Student: Which surface does this 64-residue minibinder cover on its target, the CDC25-like phosphatase YCH1 from Golovinomyces cichoracearum?

The target is: MTYCQPSCGSLTDKHAMAISMTIPRIASKELARILLSEIDGSATVEGSLIPSKIAVVDVRDEDYIGGHIKNSINVPSTTLVIAMPELVRKLQNKELVVFHCALSQQRGPSAALHYLRERDKLSESLGQKVFILDQGFVGWQREFGEDTRLTEGFKKQLWL

The starting binder is: DPARLRRLFREFLEENDEYDRQELEELREAERRGAPPEAFARIRRKYRRLQKEAGEEFLEEASQ

Folding the sequences together gives this model.
């Protein structure tokens, strides 16, 4: 078993591989706890919402089916080469950014690595934590698919 | 039939994961041979196309 996610043949790809060996993974239960804690601590005022300090980035493509983590951002992996600079700027004020795909074995880790490299270029978001959601949406839906506080658009006939 | 739909979806997800794994192997080979950036882009586009076709096939079969 290798800990290195390959992206090959460019300086970006080699650095992405080296960095991916160090990006921590977060379990679904821990992410859920964090998200629920933010919901409990948030106040909603008429016409305005307190901005979340957490971003969940779902990089699924054609497999973006059967639900998603509530309030997550879908940035299909096919768009990342072009979308990454703007994604980094959009998320600069987030304290926690979590990347995932269906299983978090290839596309999620690659996206997280690309994000970190692009973030380093901008020298912004110091102290921001970046994680990979372990087992991706497939793992998440097993525990939280039917929890409407945390999952949106769940299609239980596909999963259950 | 819910059981059929679930099997089709599971097979689609497994096929998608297999394409991700194959893409990884091709990217590693391209790195070992020192391929230019365009080769990596071509490999990635190849697998995104295959995964798109798999998703379209799943949706077509699921609607039957």
């Amino acid at each position: 078993m290798t800990y290195c996610q390959p992206s090959c043949g460019s300086l970006t790809d080699k650095h992405a591989m080296a960095i991916s060996m160090t990006i921590p993974r977060i379990a679904s239960k821990e992410l859920a706890r964090i998200l629920l804690s933010e919901i409990d601590g948030s106040a909603t005022v008429e016409g305005s919402l307190i901005p979340s300090k957490i971003a969940v980035v779902d990089v699924r493509d054609e497999d973006y089916i059967g639900g998603h983590i509530k309030n997550s951002i879908n940035v299909p992996s096919t768009t990342l080469v072009i979308a990454m600079p703007e994604l980094v700027r959009k998320l600069q004020n987030k304290e926690l950014v979590v990347f995932h795909c269906a299983l978090s074995q290839q596309r999620g880790p690659s996206a997280a690595l690309h994000y970190l490299r692009e973030r380093d270029k901008l020298s912004e978001s110091l102290g921001q934590k970046v994680f990979i959601l372990d087992q991706g949406f497939v793992g998440w839906q097993r525990e939280f698919g039917e929890d409407t506080r945390l999952t949106e658009g769940f299609k239980k006939q596909l999963w259950l | 039939d819910p059981a059929r739909l679930r099997r089709l979806f599971r097979e689609f997800l497994e096929e998608n994961d297999e394409y991700d794994r194959q893409e990884l192997e091709e990217l590693r080979e391209a790195e070992r041979r020192g391929a230019p950036p365009e080769a990596f882009a071509r490999i990635r586009r190849k697998y995104r196309r295959l995964q798109k076709e798999a998703g379209e096939e799943f949706l077509e079969e699921a609607s039957q």

Tutor: Its two helices lie across a hydrophobic patch formed by the target's Ile65, Leu158, Trp159 and Leu160, acidic Glu62 and Asp63, and a polar stretch from Gln105 to Arg107. All structures and outcomes here are computed predictions, untested by experiment.

Student: Is changing the binder's phenylalanine 9 to isoleucine predicted to be better, worse or the same?

Tutor: Far worse. Phe9, in the first helix, rests against the target's Ile65, Leu158 and Trp159. With isoleucine no reliable pose emerges, perhaps because a shorter, branched side chain cannot span that patch.

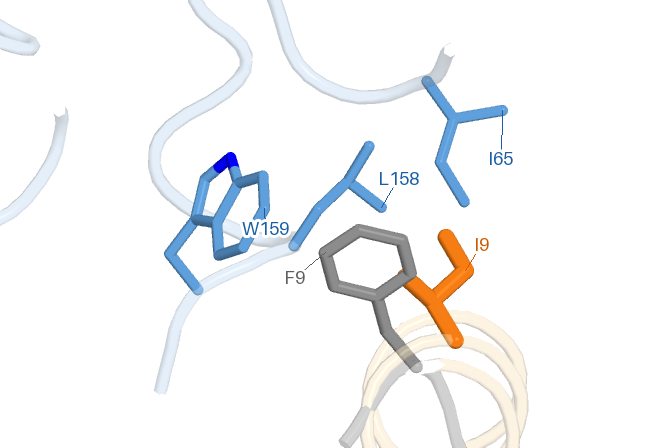
Phenylalanine 9 to isoleucine by the target's Ile65, Leu158 and Trp159, with the old side chain gray, the new orange and target residues blue. Throughout, dashed lines are the polar contacts of just the one model drawn; some don't hold up in repeat predictions, and the text doesn't count them.

Student: After phenylalanine 12 to arginine, does it bind more or less avidly?

Tutor: Much less avidly, the prediction says. Phe12 lies against the target's Asp63. Arginine might seem a natural partner, but the binder finds no convincing placement, suggesting that the ring's fit matters more than opposite charge.

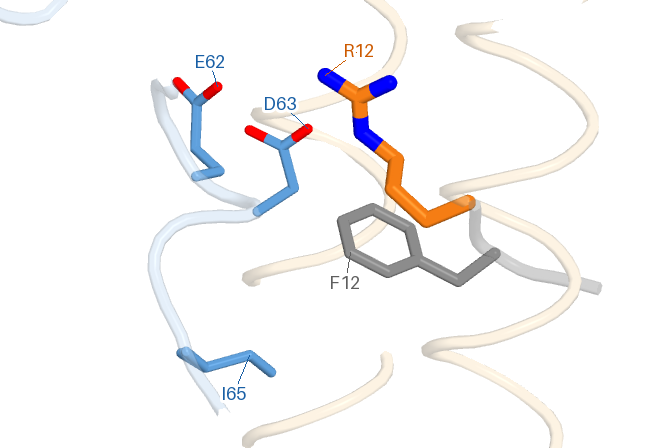
Phenylalanine 12 to arginine near the target's Glu62, Asp63 and Ile65.

Student: Does arginine 10 to phenylalanine improve or worsen predicted binding?

Tutor: It worsens it. Arg10 only grazes the target's Trp159, yet the pose becomes uncertain with phenylalanine. So faint a contact explains little.

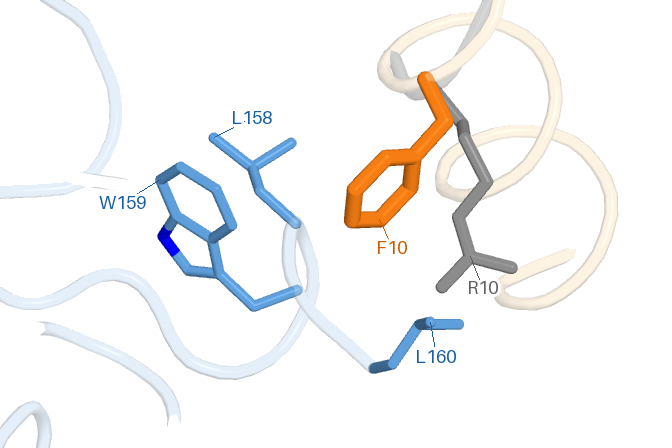
Arginine 10 to phenylalanine beside the target's Leu158, Trp159 and Leu160.

Student: With arginine 10 to histidine and arginine 28 to glutamate, is the binder stronger or weaker?

Tutor: Stronger, as modelled, making this the best design so far. His10 hydrogen-bonds to the backbone of the target's Leu158, which phenylalanine's ring cannot do, and the binder's Lys52 gains a salt bridge with the target's Glu62. Position 28 makes no lasting contact either way, but this step cannot apportion the credit.

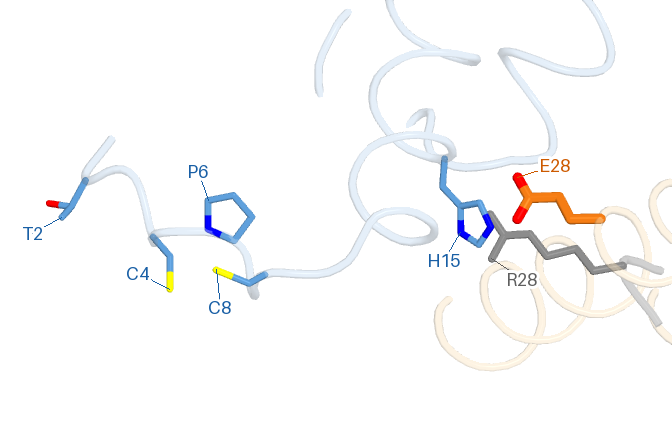
Arginine 28 to glutamate, with the target's Cys4, Pro6 and His15.

Student: Is leucine 24 to arginine expected to enhance or reduce affinity?

Tutor: It is expected to enhance it, and is kept. Leu24 only brushes the target's Gln106, whereas arginine hydrogen-bonds to the backbone of neighbouring Gln105, so a long donor seems to suit this polar stretch. The pose shifts, settling the binder's His10 against the target's Trp159 and breaking the binder's Lys52 salt bridge.

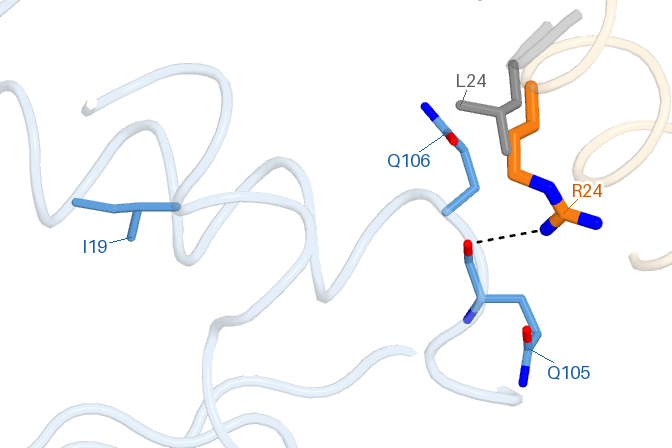
Leucine 24 to arginine near the target's Gln105 and Gln106.

Student: Would glutamate 31 to methionine with phenylalanine 58 to valine loosen its grip?

Tutor: Yes, the predicted grip loosens sharply. Position 31, previously without a stable partner, now meets the target's Asp13 and Lys14. Position 58, in the second helix, loses the target's Ile65. Valine's short reach is a plausible cause, though neither change is tried alone.

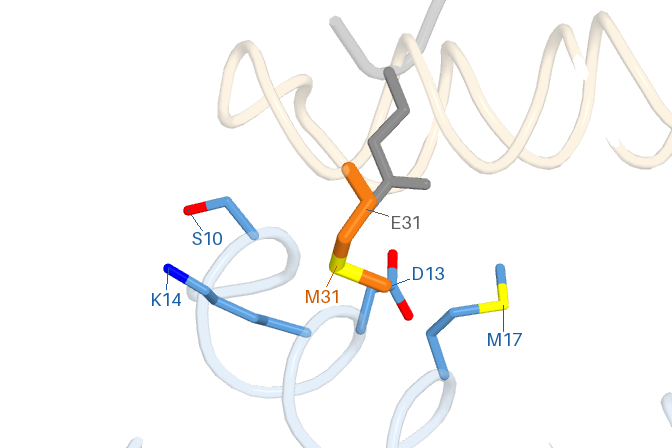
Glutamate 31 to methionine near the target's Asp13 and Lys14.

Student: Is leucine 59 to arginine better or worse than the best design so far?

Tutor: Better, by prediction, and it carries forward. Leu59 has no regular partner, while arginine forms a salt bridge with the target's Glu62, a likely source of the gain. The binder's Asp20 also packs against the target's Arg107, and its Arg44 hydrogen-bonds to the target's Ser110.

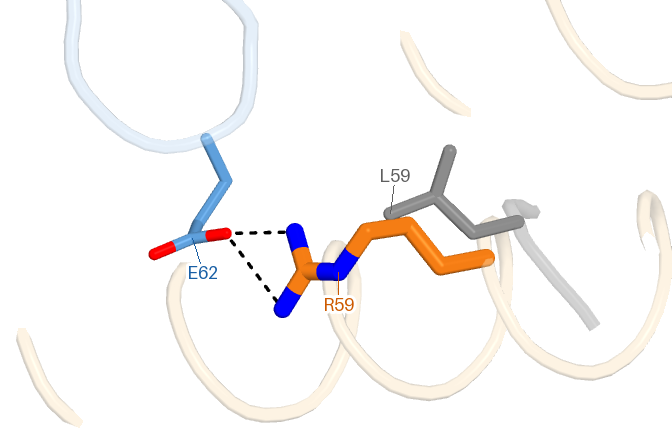
Leucine 59 to arginine beside the target's Glu62.

Student: After arginine 6 to alanine and leucine 13 to aspartate, is binding more or less avid?

Tutor: Much less avid in the model, with no dependable pose. The binder's Arg6 hydrogen-bonds to the backbone of the target's Gln157 and lies along Leu158 and Leu160, while its Leu13 covers the target's Trp159. Alanine lacks that reach and aspartate brings charge to a hydrophobic contact, so either could be responsible.

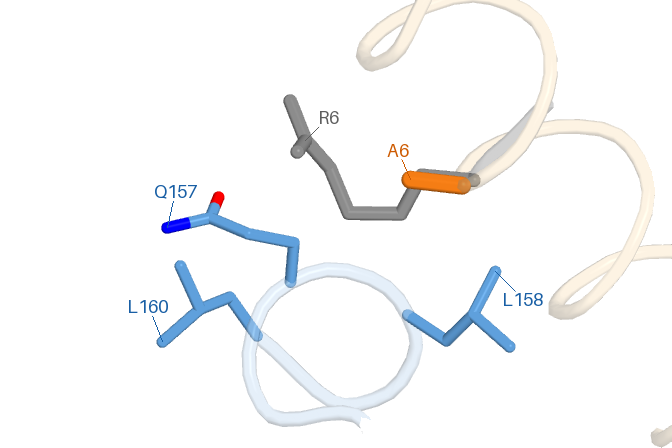
Arginine 6 to alanine, laid onto the earlier design's pose, with the target's Gln157, Leu158 and Leu160.

Student: Does phenylalanine 12 to tyrosine help or harm binding?

Tutor: It harms predicted binding greatly. Tyrosine keeps the ring's contacts with the target's Glu62 and Asp63 and adds hydrogen bonds to their backbone, but the binder's His10 stops packing against the target's Trp159. Accommodating the hydroxyl may disturb the helix's fit; extra hydrogen bonds do not guarantee a gain.

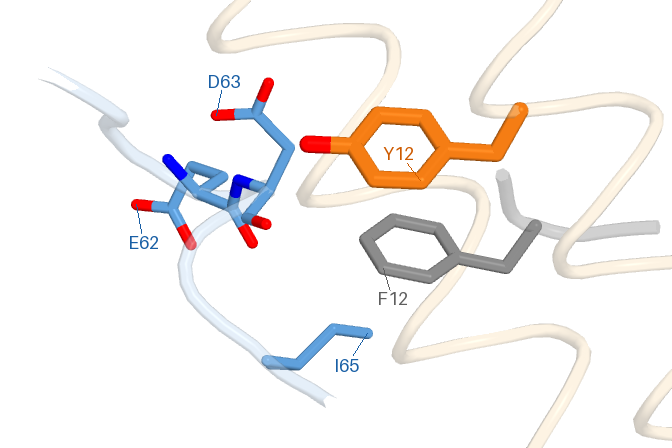
Phenylalanine 12 to tyrosine by the target's Glu62, Asp63 and Ile65.

Student: Does asparagine 16 to glutamine make a stronger or weaker binder?

Tutor: A weaker one, as computed. Asn16 packs against the target's Asp63 and hydrogen-bonds to it, whereas glutamine hardly reaches a contact, probably because the extra carbon misplaces the amide. Among other losses is the binder's Arg6 bond to the target's Gln157 backbone.

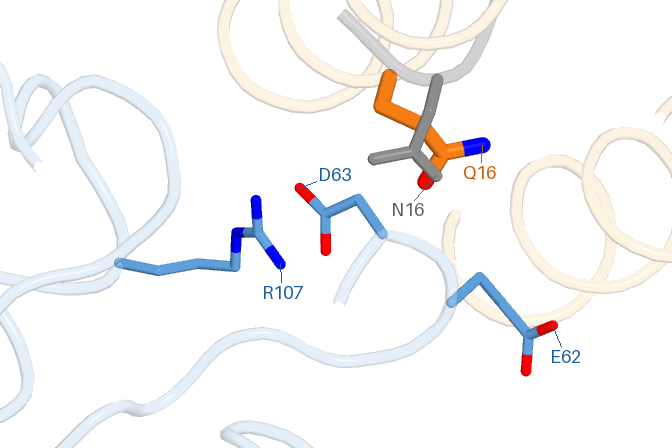
Asparagine 16 to glutamine near the target's Asp63 and Arg107.

Student: What is leucine 13 to tryptophan expected to do to affinity?

Tutor: Reduce it greatly. Position 13 leaves the target's Trp159 for Leu103 and Val138, and the pose shifts. The binder's His10 also loses its packing on that tryptophan, and its Arg6 loses the backbone bond. The new ring seems too bulky for leucine's place.

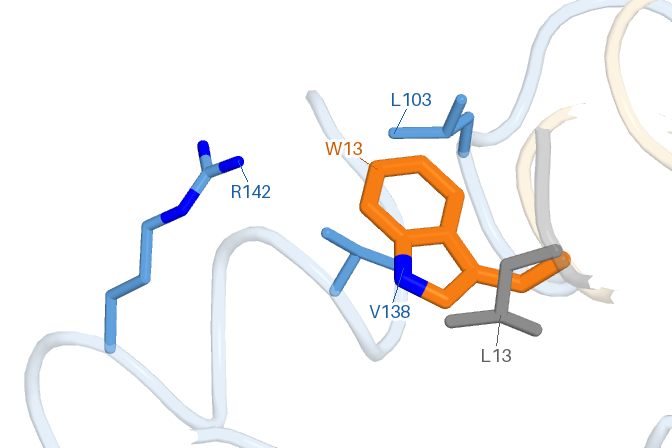
Leucine 13 to tryptophan, with the old binder laid onto the new pose, near the target's Leu103 and Val138.

Student: Would proline 2 to methionine with arginine 44 to glutamate cost it grip?

Tutor: No, the modelled grip tightens, and both changes stay. Met2 rests against the target's Gln157, where proline has no steady contact, and the binder's Arg6 gains another hydrogen bond to that glutamine. Position 44 gives up its bond to the target's Ser110. The new contacts may outweigh that loss, but the two effects cannot be separated.

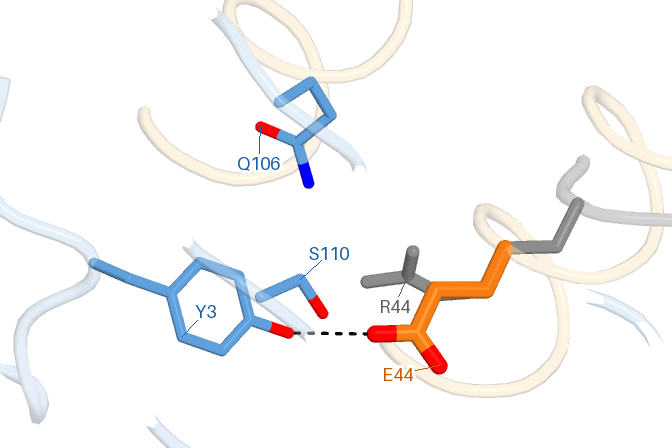
Arginine 44 to glutamate near the target's Gln106 and Ser110.

Student: Is glutamate 31 to alanine with arginine 59 to leucine better or worse?

Tutor: Far worse, in the prediction. Position 31 only skims the target either way. Leu59 touches the target's Glu62 but cannot form arginine's salt bridge. The binder's Lys52 takes over that bridge, but the pose shifts and its Glu56 approaches the same negative charge. This fits the earlier benefit of Arg59, though alanine may contribute.

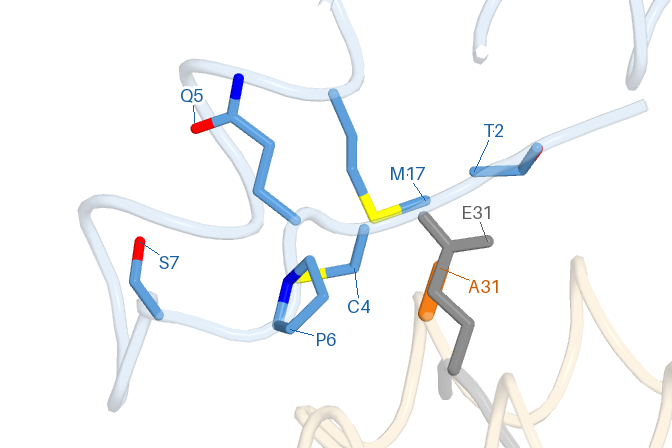
Glutamate 31 to alanine, with the target's Cys4 and Met17.

Student: Is binding more or less avid with asparagine 16 to glutamine plus lysine 52 to isoleucine?

Tutor: Far less avid, the model suggests. Gln16 again loses the hydrogen bond to the target's Asp63. Position 52 trades a faint contact with the target's Glu62 for packing against Thr78, which apparently does not compensate.

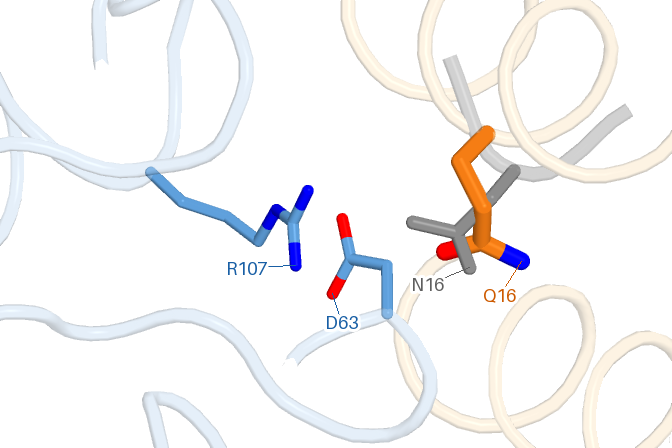
Asparagine 16 to glutamine beside the target's Asp63 and Arg107.

Student: Does lysine 52 to isoleucine with alanine 62 to valine improve or worsen binding?

Tutor: It worsens predicted binding considerably. Ile52 again meets the target's Thr78, the binder's position 62 stays out of steady contact, and its Arg24 loses the bond to the target's Gln105 backbone. Ile52 appears in two large declines, which is suggestive, but it is never tried alone.

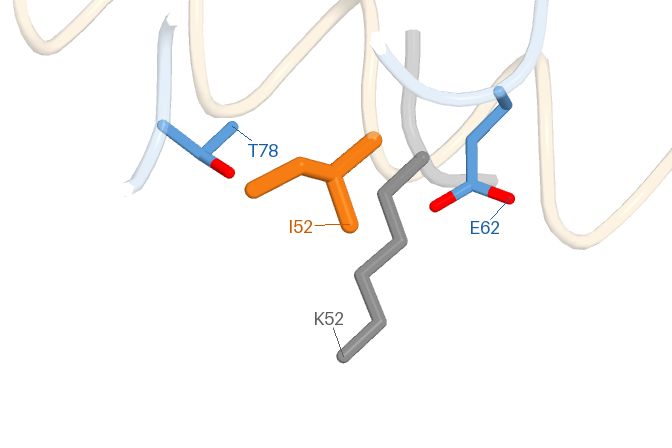
Lysine 52 to isoleucine near the target's Glu62 and Thr78.

Student: Is the binder stronger or weaker after arginine 6 to aspartate?

Tutor: It is predicted to be much weaker. Arginine's hydrogen bonds to the target's Gln157 and packing along Leu158 and Leu160 give way to a glancing touch on Leu158. Like alanine, aspartate is short and lacks a side-chain donor, which probably explains the loss.

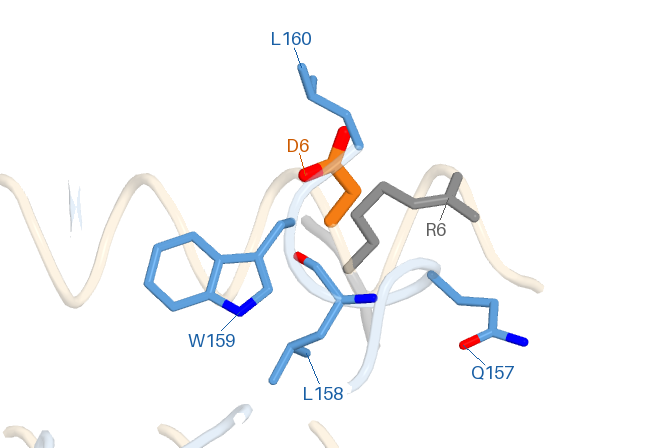
Arginine 6 to aspartate by the target's Gln157, Leu158 and Leu160.

Student: Which design comes out best overall?

Tutor: The one carrying Met2, His10, Arg24, Glu28, Glu44 and Arg59. It is predicted to bind far better than the start, with a confidently modelled interface.

Its sequence is: DMARLRRLFHEFLEENDEYDRQEREELEEAERRGAPPEAFARIERKYRRLQKEAGEEFREEASQ

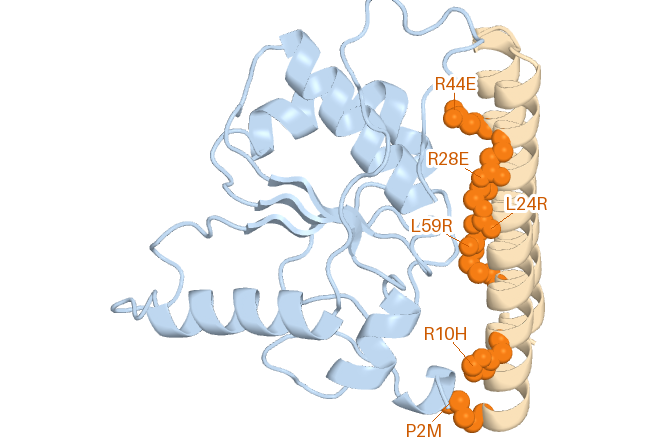
The final complex, with the target pale blue, the binder pale orange and side chains that differ from the start as orange spheres.

Student: So what does this target want from a binder?

Tutor: The predictions favor well-fitted hydrophobic side chains on the target's Ile65, Leu158 and Trp159: the binder's Phe9 and Leu13, and probably Phe58. Against the target's Glu62 and Asp63, they favor a plain aromatic ring at binder position 12, a short amide at 16 and a positive charge at 59. They also favor donors that reach the target's backbone: Arg6, Arg24 and probably His10. The binder's Asp20 pairs with the target's Arg107, though no step changes it.

They argue against shrinking positions 6 or 9, enlarging 13 or 16, putting phenylalanine at 10, adding a hydroxyl or positive charge at 12 and, less certainly, placing isoleucine at 52.